# Fitting a minibinder to a charged, polar surface

How does a small helical protein grip a surface that water already suits? The target, an HTH GntR-type domain-containing protein, presents a site rich in arginines, amides and hydroxyl groups. Each gives up water when buried, and a binder has to make up for that loss.

All structures and binding effects here are computed, and no binder was made or tested.

Target sequence: MKIEFSPNTPIYIQVMEYIKKEIVTGHLLPGDKIPSVRELASELQVNPNTIQRTFQELERDGVVVTRRGMGRYVTNEGEKIMELRKEMAKELLHSFIDGMDNLGFSEEEILTILRSSLEKKREES

Starting binder, 71 residues: SPLITLDEMKREIKEWFAAAKIEFTDEMQRELEELVAEYKAQGKSEVDQKEMNAVFDTLLDLTPQEVRLAQ

A model of the two together, with the target as the first chain:
């Protein structure tokens, strides 16, 4: 199992973010079947109602679709997946910038550190 | 994956809801019968674990909101 739950965030949110990440990274492709409520609740050792809430929220966000009697699937609407990816990147960027600002880094310092860090990561790959 | 008959599936579903202490409503009963009829129309007399879990997911979506909030 790939989720180590934090006590600081509701479990259904953490499961939802895990599934969104799997979709954005391509580990779950458009049209792929999502594990059932019973399968995922058993695998994660969480209450089935928590998984049901997670799936309802993902469906409300348009990320998954229900096929009655067949289960839930990743949306085939590529536009929805691109929007999800952009929103997740935006949240990461805001958190990074806020954290650097709180540590007292200037805009120029943030850009320099970011450029240097990205260059180092590329050389390591 | 072992196959079970449609009658065995209905029994297992109701037993699970009873063990989980989730009310099996008249709406769930009607939906279950409709899903079973659709399987029979497709020529299916048996289901595997994946198909049964998909039926579970459909029925769980019919759980009243007040019951979900109470848990």
């Amino acid at each position: 199992m790939k989720i180590e739950f934090s006590p600081n965030t509701p479990i259904y949110i953490q499961v939802m973010e895990y599934i969104k990440k799997e979709i954005v990274t391509g580990h779950l492709l458009p049209g792929d079947k999502i594990p059932s409520v019973r399968e995922l609740a058993s695998e994660l050792q969480v209450n089935p109602n928590t998984i049901q809430r997670t799936f309802q929220e993902l469906e409300r966000d348009g990320v998954v679709v229900t096929r009655r009697g067949m289960g839930r699937y990743v949306t085939n609407e590529g536009e929805k997946i691109m929007e999800l990816r952009k929103e997740m990147a935006k949240e990461l960027l805001h958190s990074f910038i806020d954290g650097m600002d709180n540590l007292g880094f200037s805009e120029e310092e943030i850009l320099t550190i970011l450029r240097s860090s990205l260059e180092k990561k590329r050389e390591e790959s | 994956s072992p196959l079970i008959t449609l009658d065995e599936m209905k029994r297992e579903i109701k037993e699970w809801f009873a063990a989980a202490k989730i009310e099996f409503t008249d709406e769930m009963q009607r939906e279950l019968e409709e899903l079973v009829a659709e399987y029979k129309a497709q020529g299916k007399s048996e289901v595997d674990q994946k198909e049964m879990n998909a039926v579970f997911d459909t029925l769980l979506d019919l759980t009243p909101q007040e019951v979900r909030l109470a848990q």

Every replacement is in the binder. Each mutant is built on, and compared with, the best design so far, called the reference. The starting reference has no reliable modelled placement on the target, so its contacts are unknown.

## 1. Glu38→Trp

Binder Glu38 lies in helix 2. What happens to binding when this acid becomes a large aromatic residue?

It is predicted to go down. The mutant has no trustworthy placement either, so contacts cannot explain the decline.

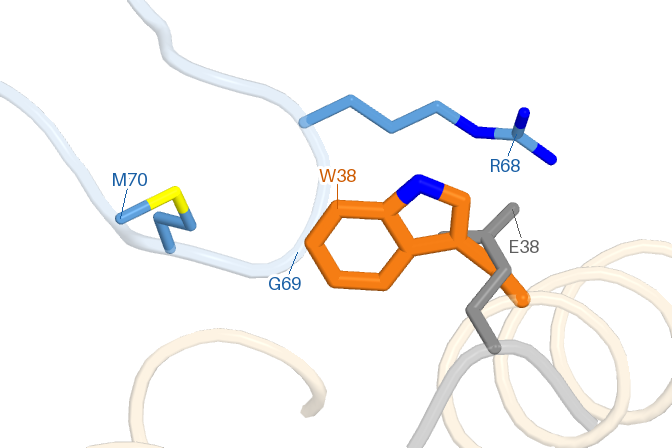
Glu38→Trp with target Arg68, Gly69 and Met70, showing the old side chain in gray, the new in orange and target residues in blue. The close-ups each come from a single predicted structure, whose polar contacts are dashed; the description keeps to bonds found in a majority of the models.

## 2. Asp57→Leu

In binder helix 3, Asp57 trades its carboxylate for a branched hydrocarbon. Does binding go up, go down or stay flat?

Down, by prediction. The binder's position remains uncertain, and the starting design stays the reference.

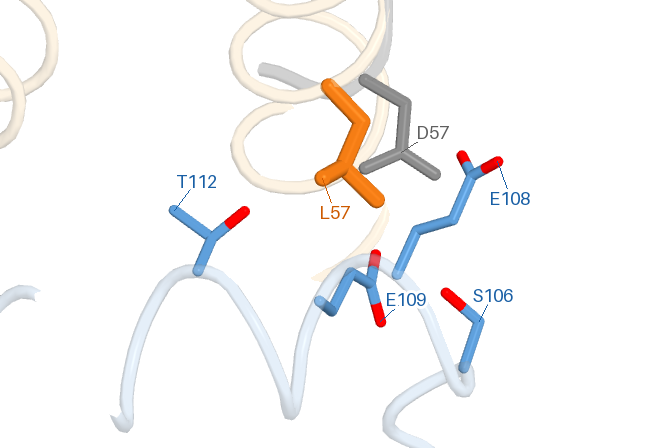
Asp57→Leu with target Ser106, Glu108, Glu109 and Thr112, the old binder overlaid on the new pose.

## 3. Glu31→Tyr + Asn53→His

These replacements add rings to binder helices 2 and 3. Is the pair enhancing, neutral or detrimental to affinity?

Its computed effect is detrimental. No dependable complex emerges, and the loss cannot be assigned to either replacement alone.

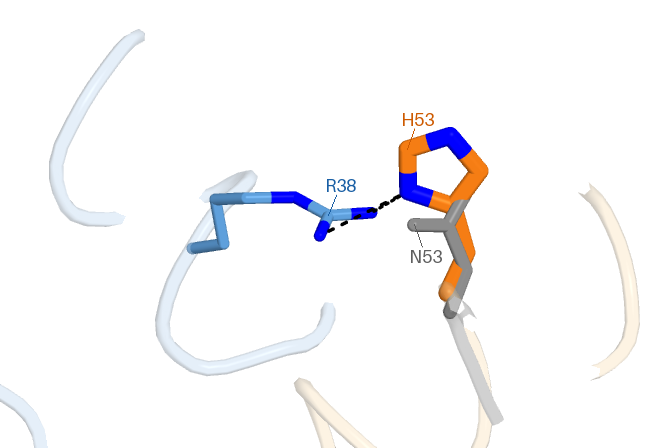
Asn53→His with target Arg38, the old binder overlaid on the new pose.

## 4. Glu12→Asp + Ala54→Tyr

An acid in binder helix 1 is shortened, while a methyl group in helix 3 gains a phenol ring. Is this mutant predicted to be the better binder?

No, it is predicted to be worse. How it sits on the target is unresolved, which leaves the cause open.

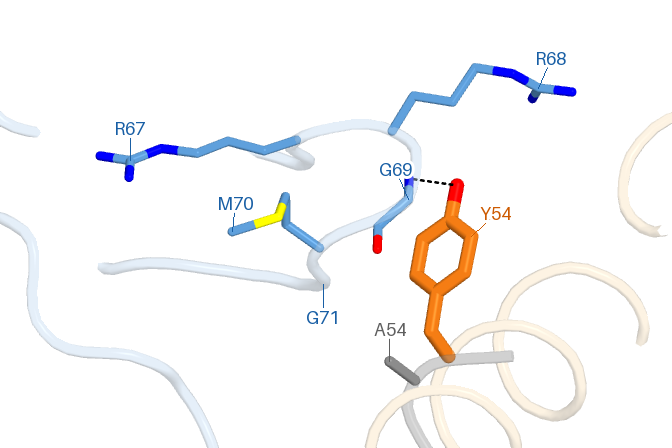
Ala54→Tyr with the target stretch from Arg67 to Gly71.

## 5. Phe56→Trp

Binder Phe56, in helix 3, becomes a larger aromatic residue. How does this affect the thermodynamic favourability of binding?

The computed favourability falls, again without a credible arrangement to interpret. The reference is still the starting design.

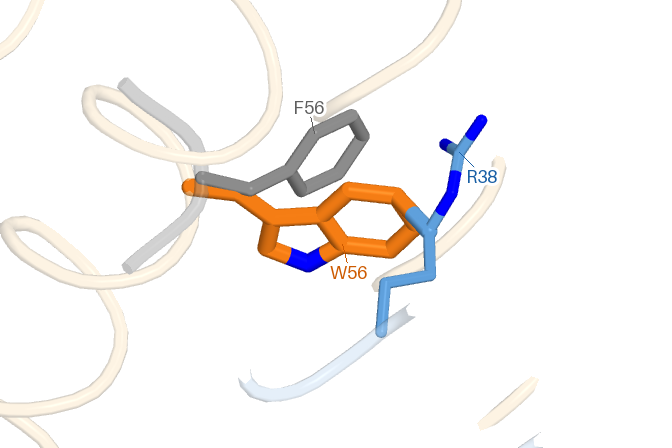
Phe56→Trp with target Arg38.

## 6. Lys50→Asp + Arg68→Leu

Binder Lys50 in helix 3 reverses its charge, and binder Arg68 in helix 4 becomes hydrophobic. What happens to binding?

It is predicted to rise sharply, and the binder now adopts a well-defined position. Its Leu68 rests against target Asn49 and Gln52, while its Asp50 lies near the like charge of target Glu39.

Removing two positive charges may ease the approach to an arginine-rich surface, and leucine may add useful packing, but the contributions cannot be separated. Both replacements pass into the new reference.

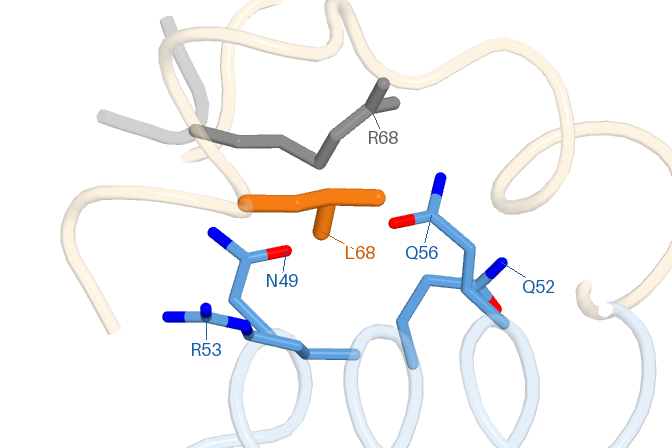
Arg68→Leu with target Asn49, Gln52, Arg53 and Gln56.

## 7. Asn53→Thr

Binder Asn53, in helix 3, lies against target Ser36 and hydrogen-bonds to target Arg38. With threonine there, is binding up, down or flat?

Predicted binding is down. Threonine only grazes those residues, and the hydrogen bond disappears. Binder Asp57 also loses its packing with target Val37 and its salt bridge to target Arg72.

Binder Ala54 gains contact with target Gly69, and binder Asp50 is no longer close to target Glu39, but this apparently does not compensate. Threonine probably lacks the reach of the asparagine amide.

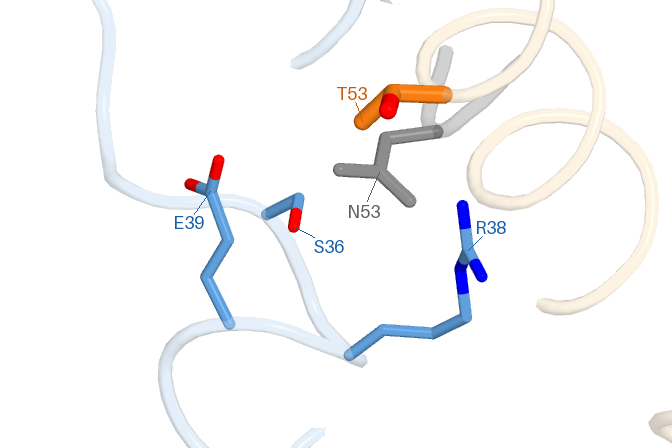
Asn53→Thr with target Ser36, Arg38 and Glu39.

## 8. Ala20→Asn

Binder Ala20, in helix 1, makes no consistent contact with the target. Would you class asparagine here as enhancing, neutral or detrimental?

Enhancing, according to the prediction. The longer side chain just reaches target Pro48. It may extend the edge of the interface, although so faint a contact does not fully explain the gain. This mutant becomes the reference.

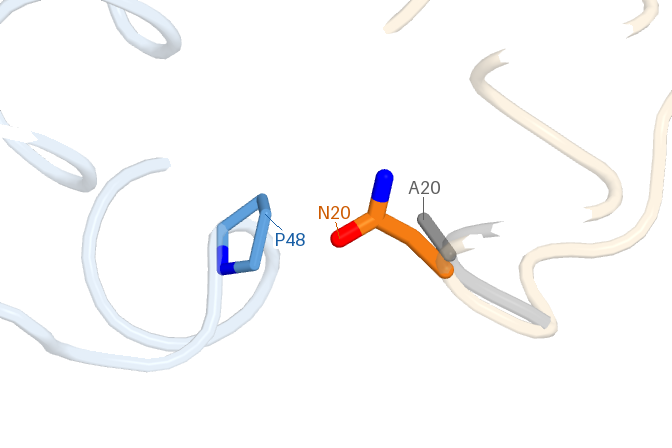
Ala20→Asn with target Pro48.

## 9. Asp50→Asn + Leu68→Trp

Binder Asp50 sits near target Glu39. Binder Leu68 packs against target Gln52 and makes a backbone hydrogen bond to target Arg53. Does neutralizing one and enlarging the other give a better binder?

No, it is predicted to be far worse. Asn50 removes the pairing of like charges, and Trp68 spreads over target Asn49, Gln52 and Gln56. Binder Glu31 and Thr58 also gain packing against target Arg68.

However, the backbone bond is lost, as is the hydrogen bond from binder Gln65 to target Gln56. The bulky ring may displace helix 4, though neither replacement is tested alone.

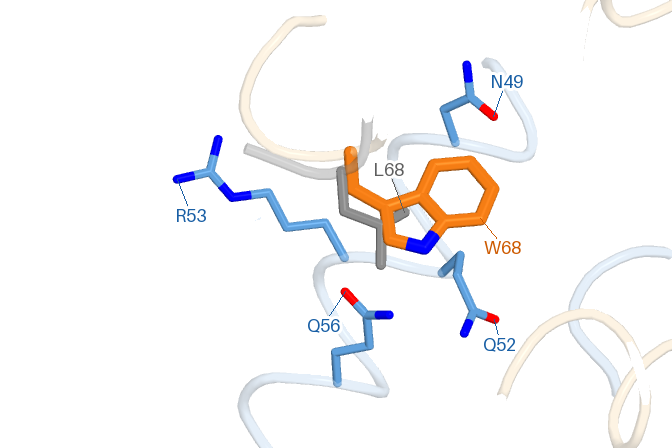
Leu68→Trp with target Asn49, Gln52, Arg53 and Gln56.

## 10. Asn53→His

The reference keeps Asn53, which touches target Ser36 and hydrogen-bonds to target Arg38. How does histidine change the favourability of binding?

It lowers the modelled favourability. The ring contacts target Ser36, Arg38 and Glu39, and binder Ala54 meets target Gly69, yet the hydrogen bond is gone. Histidine and threonine share that loss, suggesting that a well-placed acceptor for the arginine matters more than broad contact.

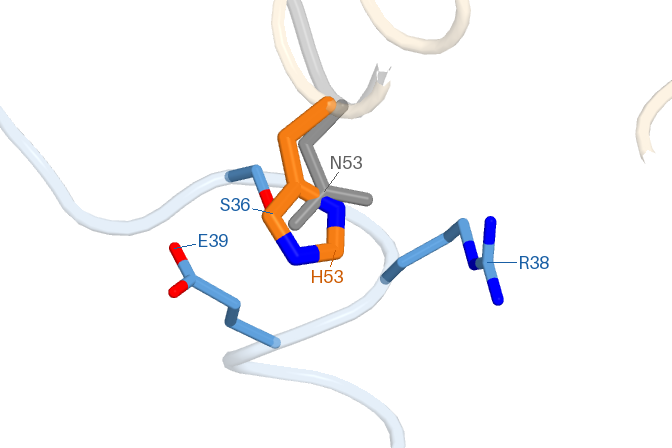
Asn53→His with target Ser36, Arg38 and Glu39.

## 11. Gln49→Tyr

Binder Gln49, in helix 3, only brushes target Arg38. What happens to binding with tyrosine in its place?

It is expected to stay about the same. Tyrosine can stack against arginine, but here its contact is just as marginal. Binder Asp61 is no longer near the like charge of target Glu59, with no evident benefit. The reference keeps glutamine.

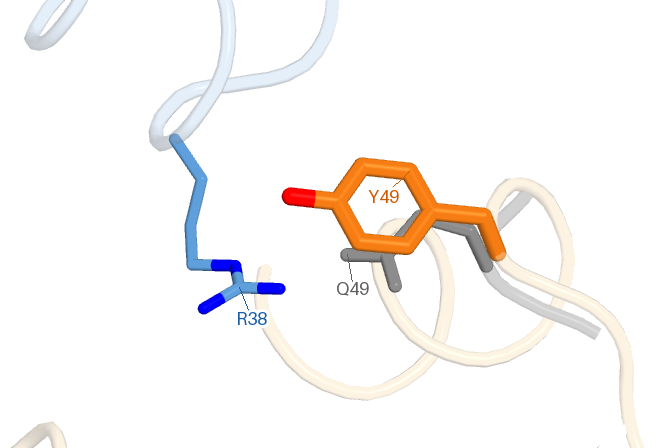
Gln49→Tyr with target Arg38.

## 12. Glu31→Asp + Ala54→His

Binder Glu31 forms a salt bridge from helix 2 to target Arg68, and binder Ala54 in helix 3 nestles against target Met70. With a shorter acid and an added ring, is binding up, down or flat?

Far down, in the prediction. Asp31 keeps the salt bridge. His54 contacts target Gly69, Met70 and Gly71 and hydrogen-bonds to the backbone of that methionine.

These contacts do not explain the drop. The shorter acid might strain the bridge, or histidine might be costly to bury against the target backbone.

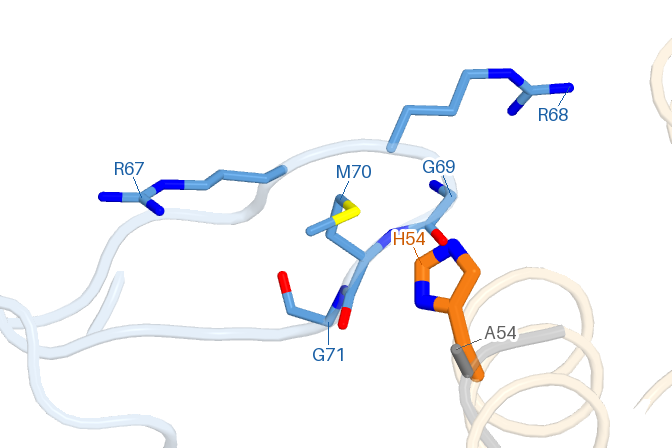
Ala54→His with the target stretch from Arg67 to Gly71.

## 13. Leu68→Tyr

Binder Leu68, with its packing against target Gln52 and backbone bond to target Arg53, now changes alone. Is the tyrosine mutant predicted to bind better?

No, it is predicted to bind much worse. Tyrosine merely skims target Arg53. Both of leucine's interactions vanish, along with the bond between binder Gln65 and target Gln56. As with tryptophan, a large rigid ring seems to keep helix 4 from settling into place.

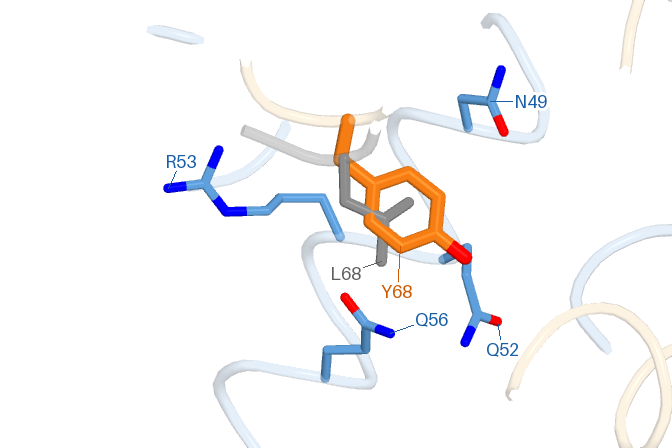
Leu68→Tyr with target Asn49, Gln52, Arg53 and Gln56.

## 14. Met52→Phe + Leu68→Asp

Binder Met52, in helix 3, has slight contact with target Arg38, while binder Leu68 engages target Gln52 and Arg53. How does this pair of replacements affect the favourability of binding?

The computed favourability drops steeply. Phe52 packs against target Arg38, binder Asn53 gains a hydrogen bond to target Glu39, and binder Ala54 reaches target Gly69. But Asp68 hardly meets target Arg53 and forms no salt bridge, and binder Gln71 loses its packing with target Asn49.

Losing leucine's compact hydrophobic shape is a plausible cause, consistent with the other residues tried there, although Phe52 could contribute.

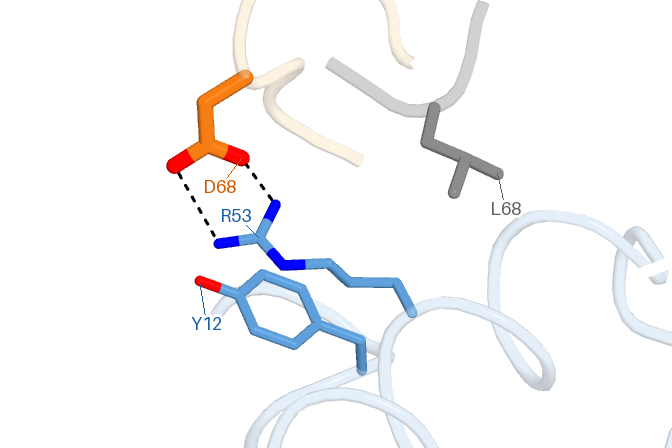
Leu68→Asp with target Tyr12 and Arg53, the old binder overlaid on the new pose.

## 15. Phe56→Ile

The ring of binder Phe56, in helix 3, lies against target Arg38. What happens to binding with the smaller isoleucine?

It is predicted to go up. Ile56 itself scarcely touches that arginine, but binder Gln49 now hydrogen-bonds to it and binder Asn53 packs against it. Binder Asn20 closes onto target Pro48, and binder Asp61 is no longer near target Glu59.

Less bulk may let target Arg38 settle among polar partners, which would also fit the earlier decline with tryptophan here. Isoleucine joins the reference.

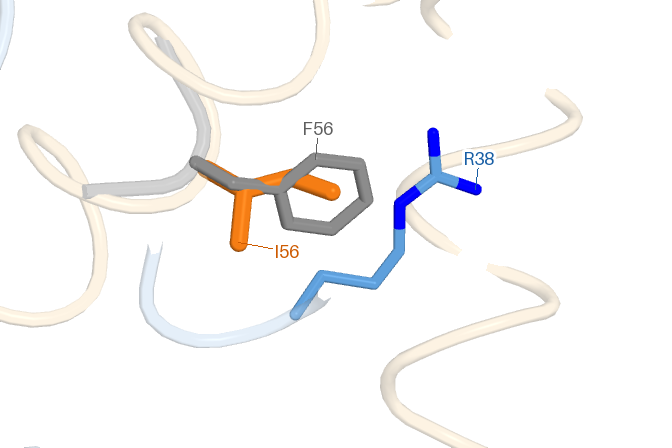
Phe56→Ile with target Arg38.

## 16. Leu69→Trp

Binder Leu69, in helix 4, makes a backbone hydrogen bond to target Arg53. Is binding up, down or flat with tryptophan?

Roughly flat, as modelled. The ring lies against the arginine, but the backbone bond is lost, so one interaction may simply offset the other. The reference keeps leucine.

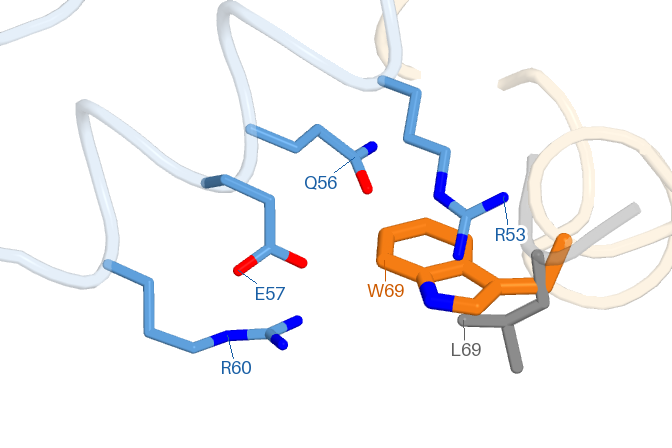
Leu69→Trp with target Arg53, Gln56, Glu57 and Arg60.

## What this target wants from a binder

The best design overall is mutant 15, which carries Ala20→Asn + Lys50→Asp + Phe56→Ile + Arg68→Leu. It has a confidently modelled interface and is predicted to bind far better than the start.

Final sequence: SPLITLDEMKREIKEWFAANKIEFTDEMQRELEELVAEYKAQGKSEVDQDEMNAVIDTLLDLTPQEVLLAQ

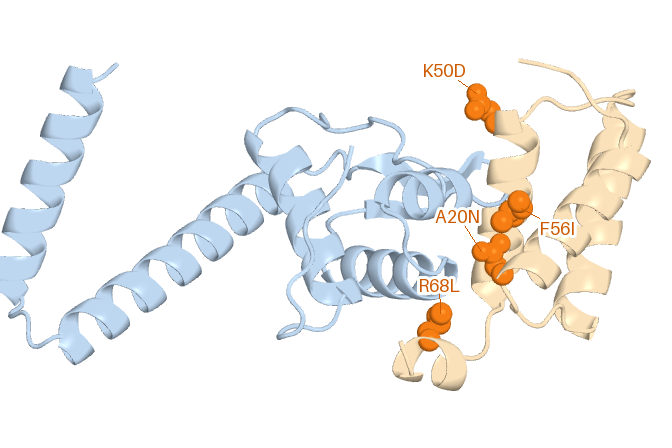
The final complex, with the target in pale blue, the binder in pale orange and side chains that differ from the start as orange spheres.

The predictions favor a largely polar helix 3 at the heart of the interface. Binder Gln49 and Asn53 offer amides to target Arg38. Binder Asp57 and Thr58 hydrogen-bond to the backbones of target Val37 and Gly69, respectively, and binder Asp61 engages target Gln52 and Arg72. The small binder Ala54 fits against target Met70.

On one flank, the binder's acidic Glu31 and Glu38 pair with target Arg68, with binder Leu35 packed alongside. On another, binder Trp16, Asn20 and Ile22 gather around target Pro48. In helix 4, the predictions favor leucine at binder position 68, accompanied by backbone bonds to target Arg53 and a bond from binder Gln65 to target Gln56. Binder Gln71 ends the chain with a hydrogen bond to target Thr50.

Within the binder, the predictions argue against aromatic bulk at positions 56 and 68, against giving up the amide at 53, and against the original pair of positive charges at 50 and 68. They favor moderately sized side chains that leave the surrounding hydrogen bonds intact, even where a larger ring would touch more of the target.